The target was small t antigen.

Target sequence: MDHTLTRDESKLLMELLNLPMEQYGNFPLMRKAFLQKCKILHPDKGGDQETAKMLISLYKRLEAEVQSLNTDDCFTTDQVCEISNMIFLKDWRTCRMGSVKCTCLFCLLKREHKQQLIGRPKVWGTCYCFNCYILWFGLEHTYDIFLSWKALIAITPFRNLNI

Starting nanobody, numbered sequentially along the chain: QVQLVESGGGLVQAGGSLRLSCAASGFTSDIRAMAWFRRAPGKEREFVAAIFLLSGTTFYTDSVKGRFTISRDHAKNTVSLQMNSLRPEDTAVYYCAASTDLFRIRLVEGYDYWGQGTRVTVSA

The predicted pose of the binder on its target:
Amino acid sequence: MDHTLTRDESKLLMELLNLPMEQYGNFPLMRKAFLQKCKILHPDKGGDQETAKMLISLYKRLEAEVQSLNTDDCFTTDQVCEISNMIFLKDWRTCRMGSVKCTCLFCLLKREHKQQLIGRPKVWGTCYCFNCYILWFGLEHTYDIFLSWKALIAITPFRNLNI
Amino acid sequence: QVQLVESGGGLVQAGGSLRLSCAASGFTSDIRAMAWFRRAPGKEREFVAAIFLLSGTTFYTDSVKGRFTISRDHAKNTVSLQMNSLRPEDTAVYYCAASTDLFRIRLVEGYDYWGQGTRVTVSA
Repeated sequence: MDHTLTRDESKLLMELLNLPMEQYGNFPLMRKAFLQKCKILHPDKGGDQETAKMLISLYKRLEAEVQSLNTDDCFTTDQVCEISNMIFLKDWRTCRMGSVKCTCLFCLLKREHKQQLIGRPKVWGTCYCFNCYILWFGLEHTYDIFLSWKALIAITPFRNLNI
Repeated sequence: QVQLVESGGGLVQAGGSLRLSCAASGFTSDIRAMAWFRRAPGKEREFVAAIFLLSGTTFYTDSVKGRFTISRDHAKNTVSLQMNSLRPEDTAVYYCAASTDLFRIRLVEGYDYWGQGTRVTVSA
């Protein structure tokens, strides 16, 4: 039996939960959202049965998979990217040139840093963007250093990125 | 404020095709689905097709499956309804609608915003 959601199924699940894909793998948040949506699926409220069946089926298939994993209930960043539309970087030059609509992980982390946390971080564990990586470890802004950053982020639990 | 503007209606022979478009403006981040409904003379509005704006998941009423295709253009917040193999029974005013609620997609009451409608007439 297929126990893993496809990329499209994961997108639909998060859409139904009304959660951004960046929260995929945050199981406590997803469970809370699922339970809240179940309250409005009650037939007395005119809920669409097809949509309700979609949500329940997708969530239960994911829940069964999580139960087979570590009790921490979290995915690494590379696992989330494999299941979702989230990508690290399609083309170094394209992302570095600042596409406004780029949804790769490099651009998402860079945007999170700028949006919320100017003058942060004081410790590597609080901002995972590439610029903070370079600053904290005294590294050069090169593609080889980007690849080392990518490898480190890939094994980091996704929920730790705060994106 | 959210505004929906339909276009593409008209007169067509049975077996013909039309493409309806719905241009959306003023969208807030809480709009999650768009749909087409239709109202034939003397009848209530009925669900035709819907699409979820993020995943692209589509829904159709049984009488139009295989003949109508709903699609979206991500860049323009535009939703289209390609209507093929049209029948006289498809004659109606077609309405574009938008919803914040993915769980009542077939119900008129599930849609918060409506266009003015575009008339489609299918002659024998």

All structures and binding outcomes here were computed rather than measured, each verdict resting on the score of a predicted interface.

## Round 1: L102R

The replacement L102R, in the nanobody's CDR3, was predicted to impair binding severely. L102 had rested against the target's helical residues E15 and L16 and made a backbone hydrogen bond to target T51. With arginine, no reliable binding pose emerged, possibly because a long, charged side chain could not be accommodated beside the nonpolar L16. The starting design remained the running best.

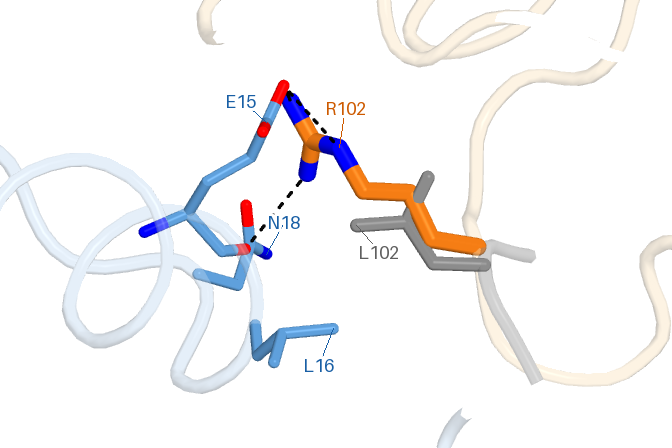
L102R near target E15, L16 and N18, with the old side chain in gray, the new one in orange and the target residues in blue. Dashes in these pictures mark polar contacts in a single prediction; the description keeps to bonds found in a majority of the models.

## Round 2: R32S

Computed binding went down with R32S in CDR1, and the replacement was discarded. The arginine had lain against the target's loop residue N18 and hydrogen-bonded to it, although it also sat near the like charge of target K37. The serine variant could not be placed with confidence. Losing the reach to N18 probably cost more than any relief from repulsion returned.

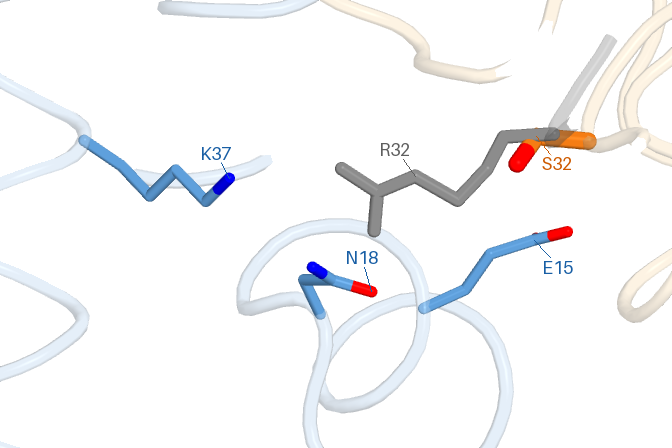
R32S with target E15, N18 and K37.

## Round 3: D112A

The CDR3 replacement D112A left computed binding essentially unchanged. Neither aspartate nor alanine touched the target consistently. Binder R104 and L107 lost their contacts with target G46, apparently at little cost. With nothing gained, D112 was retained.

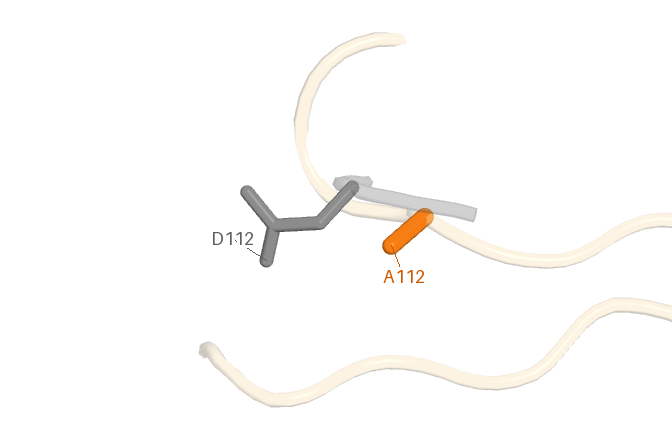
D112A, with no target residue near enough to be drawn.

## Round 4: F52H

The modelled interface deteriorated sharply with F52H in CDR2. Phenylalanine had covered target L12, E15 and L16 on one face of a helix, whereas the histidine variant had no dependable pose. Histidine is aromatic but smaller and more polar, which probably made it a poor partner for the leucines. F52 stayed.

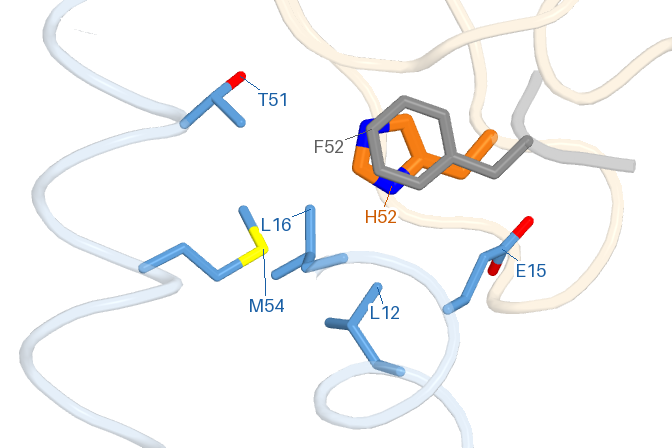
F52H among target L12, E15, L16, T51 and M54.

## Round 5: F59R

F59R, also in CDR2, was inferior by the score and was not kept. Phenylalanine had leaned on target E50 and M54. Arginine stayed against E50, formed salt bridges with target D48 and E50, and hydrogen-bonded to T51, but gave up M54.

Other binder residues shifted too: F52 traded target L16 for T51, F103 traded target I40 for A52, and R104 left target G46. Salt bridges must repay the cost of stripping water from their charges, and these may not have made up for the lost nonpolar packing.

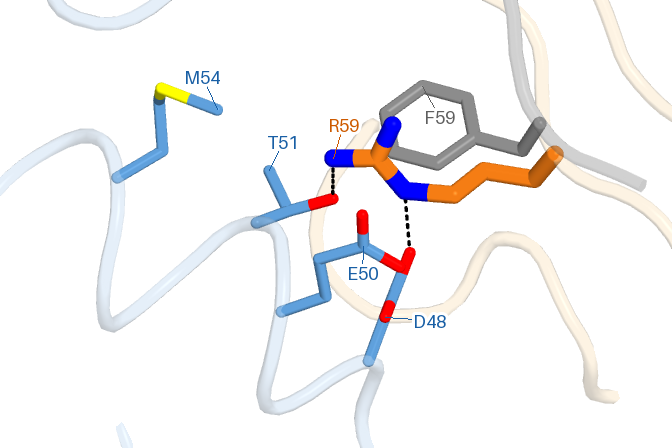
F59R beside target D48, E50, T51 and M54.

## Round 6: L54P

Introducing L54P into CDR2 was predicted to destabilize the complex, so the running best stood. Leucine had touched target E15 and made a backbone hydrogen bond to it, while the proline variant's placement was uncertain. Proline lacks an amide hydrogen and restricts the backbone, so it may have broken that bond or distorted the loop.

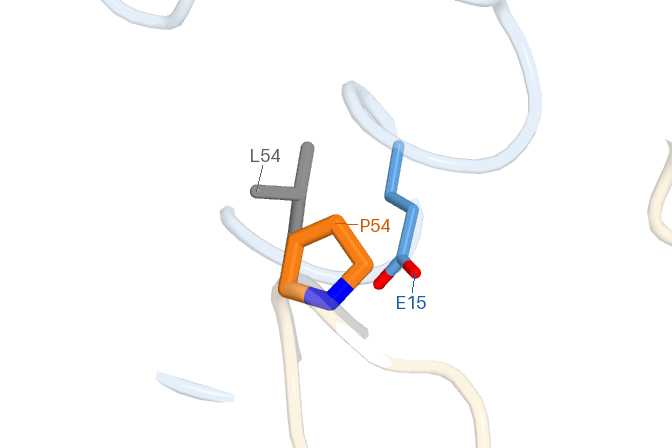
L54P next to target E15.

## Round 7: L54N

At the same position, L54N scored about level with the running best and was not adopted. Asparagine preserved both the packing against target E15 and the backbone hydrogen bond. That a polar residue could stand in for leucine suggested that this position did not need a large hydrophobic side chain.

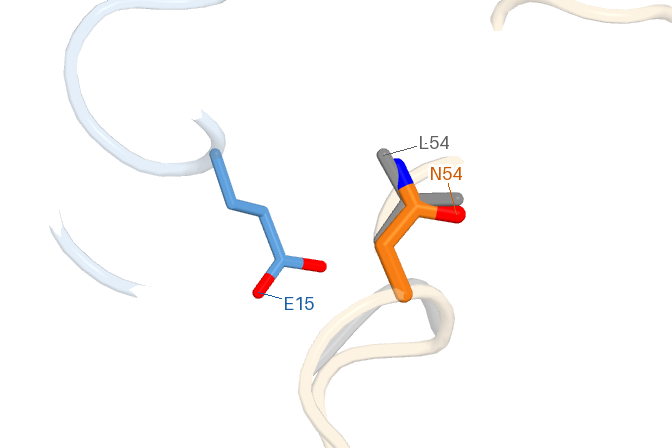
L54N next to target E15.

## Round 8: F52V

With F52V in CDR2, computed binding went down steeply. No trustworthy pose remained to compare with phenylalanine's contacts on target L12, E15 and L16. Valine is nonpolar but short, so hydrophobicity alone seemed insufficient, and the patch probably required the breadth of the phenyl ring. F52 was again retained.

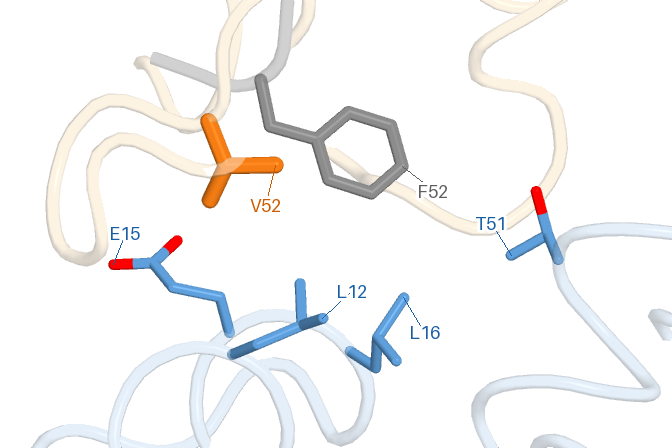
F52V with target L12, E15, L16 and T51.

## Round 9: L54V

The modelled interface improved with L54V in CDR2. Valine touched target E15 and made the backbone hydrogen bond just as leucine had. Elsewhere, binder F103 lost contact with target I40, and binder R104 and L107 with target G46.

These contacts did not explain the gain. One possibility was that the β-branched valine favored a suitable loop shape while keeping the amide hydrogen that proline lacks. The L54V design became the running best.

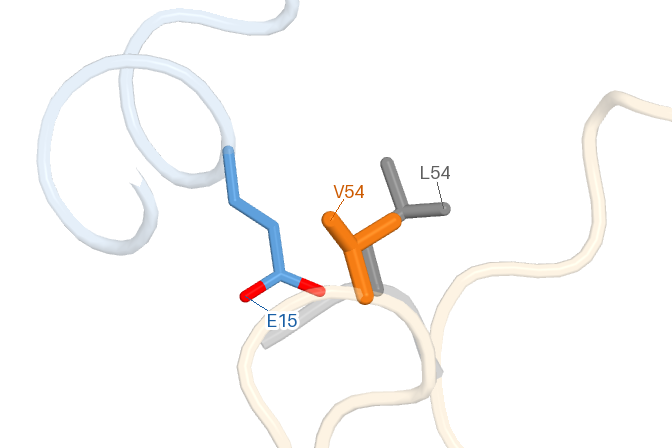
L54V next to target E15.

## Round 10: F103M

Added to the new running best, F103M in CDR3 made no appreciable difference to predicted binding. Phenylalanine had nestled among target L16, K37, L41, T51 and L55. Methionine lay against target K37, I40 and L41 and preserved the hydrogen bond between its backbone and that of target D48.

Binder R104 and L107 regained target G46, but binder R32 lost its contacts with the target's E15 backbone and N18, and binder L102 lost its bond to target T51. The gains and losses appeared to cancel, and the replacement was dropped.

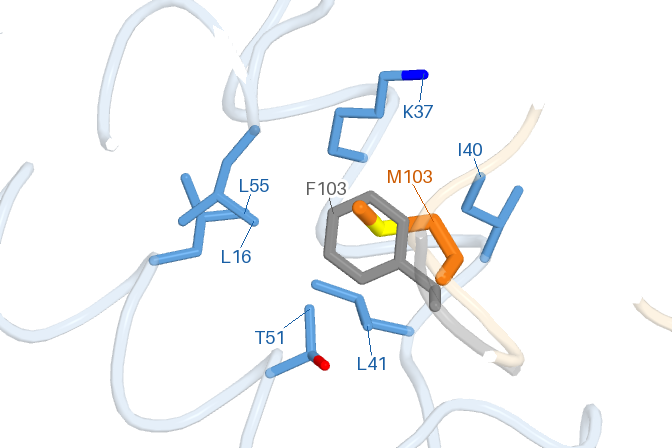
F103M among target L16, K37, I40, L41, T51 and L55.

## Round 11: S55R

S55R in CDR2 was predicted to destabilize the complex greatly and was rejected. Serine had fitted against target L12 and hydrogen-bonded to target E15 through both backbone and side chain. Although arginine can pair with glutamate, this variant yielded no convincing pose. Its bulk probably disrupted a close fit suited to a small hydroxyl-bearing residue.

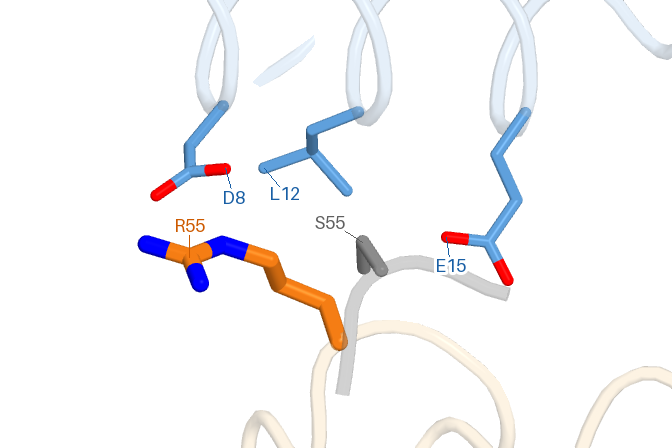
S55R near target D8, L12 and E15.

## Round 12: F52H with V54

F52H, now made in the design carrying V54, was far inferior by the score. As in round 4, removing the phenyl ring from target L12, E15 and L16 left the binding pose unresolved. The nearby valine evidently did not compensate, and F52 stayed.

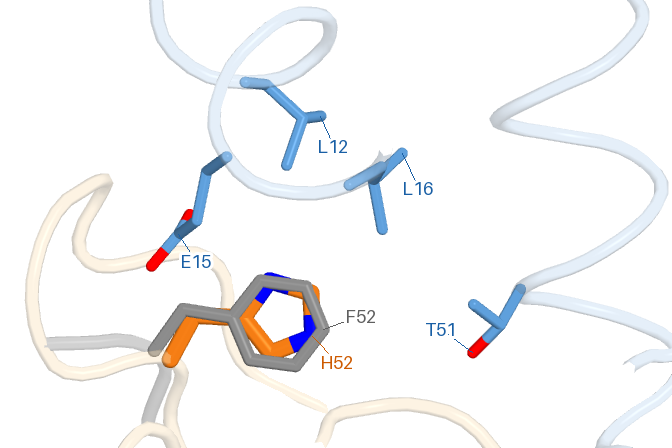
F52H with target L12, E15, L16 and T51.

## Round 13: R32H

The CDR1 replacement R32H was predicted to impair binding. In the running best, arginine hydrogen-bonded to the backbone of target E15 and rested on target N18, still close to target K37. Histidine only grazed E15 and N18.

Binder F103 recovered target I40, and binder R104 and L107 recovered target G46, but this did not offset the loss. Together with R32S, the result suggested that arginine's length and hydrogen bonding mattered, and R32 was kept.

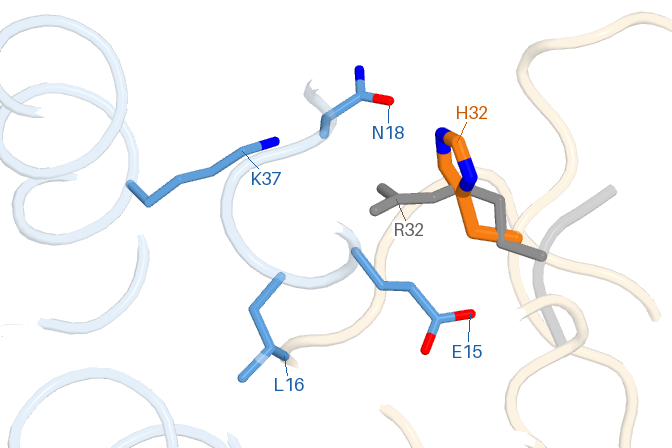
R32H beside target E15, L16, N18 and K37.

## Round 14: F103Y

Computed binding went up with F103Y in CDR3. Tyrosine kept the contacts with target K37 and L41 and the backbone bond with D48, added I40, and hydrogen-bonded to the backbone of target L16. Phenylalanine's packing on target L16, T51 and L55 disappeared, as did binder L102's bond to T51, while binder R104 and L107 returned to target G46.

Methionine had produced similar packing without a gain, so the new hydrogen bond, presumably from the hydroxyl, was a plausible cause. Tyrosine also spared the binder R32 contacts that methionine had disturbed. F103Y joined L54V in the running best.

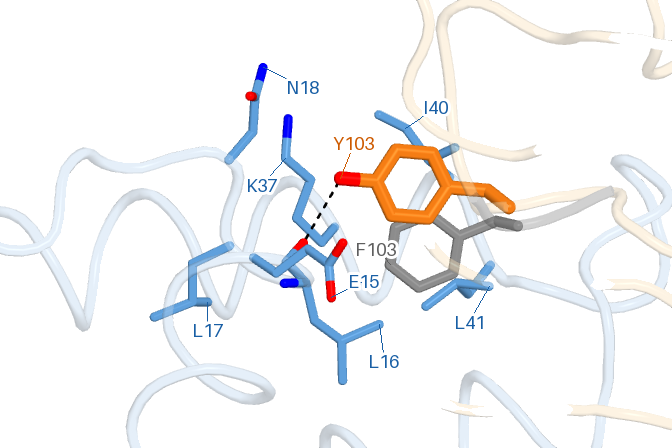
F103Y among target E15, L16, L17, N18, K37, I40 and L41.

## Round 15: L102I

L102I in CDR3 was predicted to stabilize the complex and was carried forward. Isoleucine lay against target E15 and L16 as leucine had, so the contacts alone gave no explanation. Unlike the arginine of round 1, it preserved size and nonpolar character, and its different branching may have fitted the helix more closely.

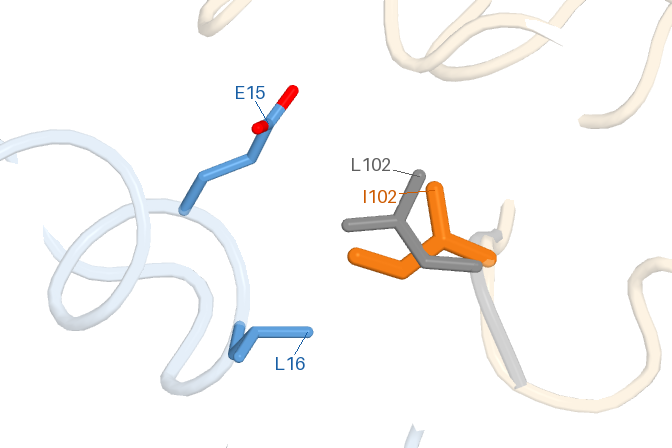
L102I against target E15 and L16.

## The resulting design

The best design overall combined L54V, F103Y and L102I. It was far superior to the starting nanobody by the score, and its interface was predicted with confidence.

Final sequence: QVQLVESGGGLVQAGGSLRLSCAASGFTSDIRAMAWFRRAPGKEREFVAAIFLVSGTTFYTDSVKGRFTISRDHAKNTVSLQMNSLRPEDTAVYYCAASTDIYRIRLVEGYDYWGQGTRVTVSA

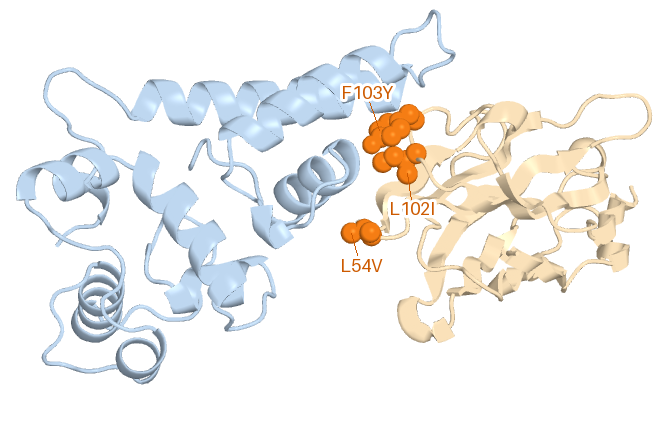
The whole final complex, with the target in pale blue, the binder in pale orange and the side chains changed by L54V, L102I and F103Y as orange spheres.

On the target helix bearing L12, E15 and L16, the predictions favored close nonpolar packing from the binder: phenylalanine at 52 and β-branched residues at 54 and 102. Target E15 was also held by hydrogen bonds from the small binder residue S55 and the backbone at 54, while the long R32 reached the E15 backbone and target N18.

At binder position 103 they favored tyrosine, which could both pack against target K37, I40 and L41 and bond to the L16 backbone. Phenylalanine was preferred to arginine at binder position 59, over target E50 and M54. Binder R106 formed salt bridges with target D48 and E50, although its contribution was never tested.

The predictions disfavored smaller or more polar side chains at binder position 52, shorter ones at 32, proline at 54, and arginine at 55, 59 or 102, even though acidic target residues lay nearby. What they rewarded were modest changes of shape or hydrogen bonding that preserved each position's character.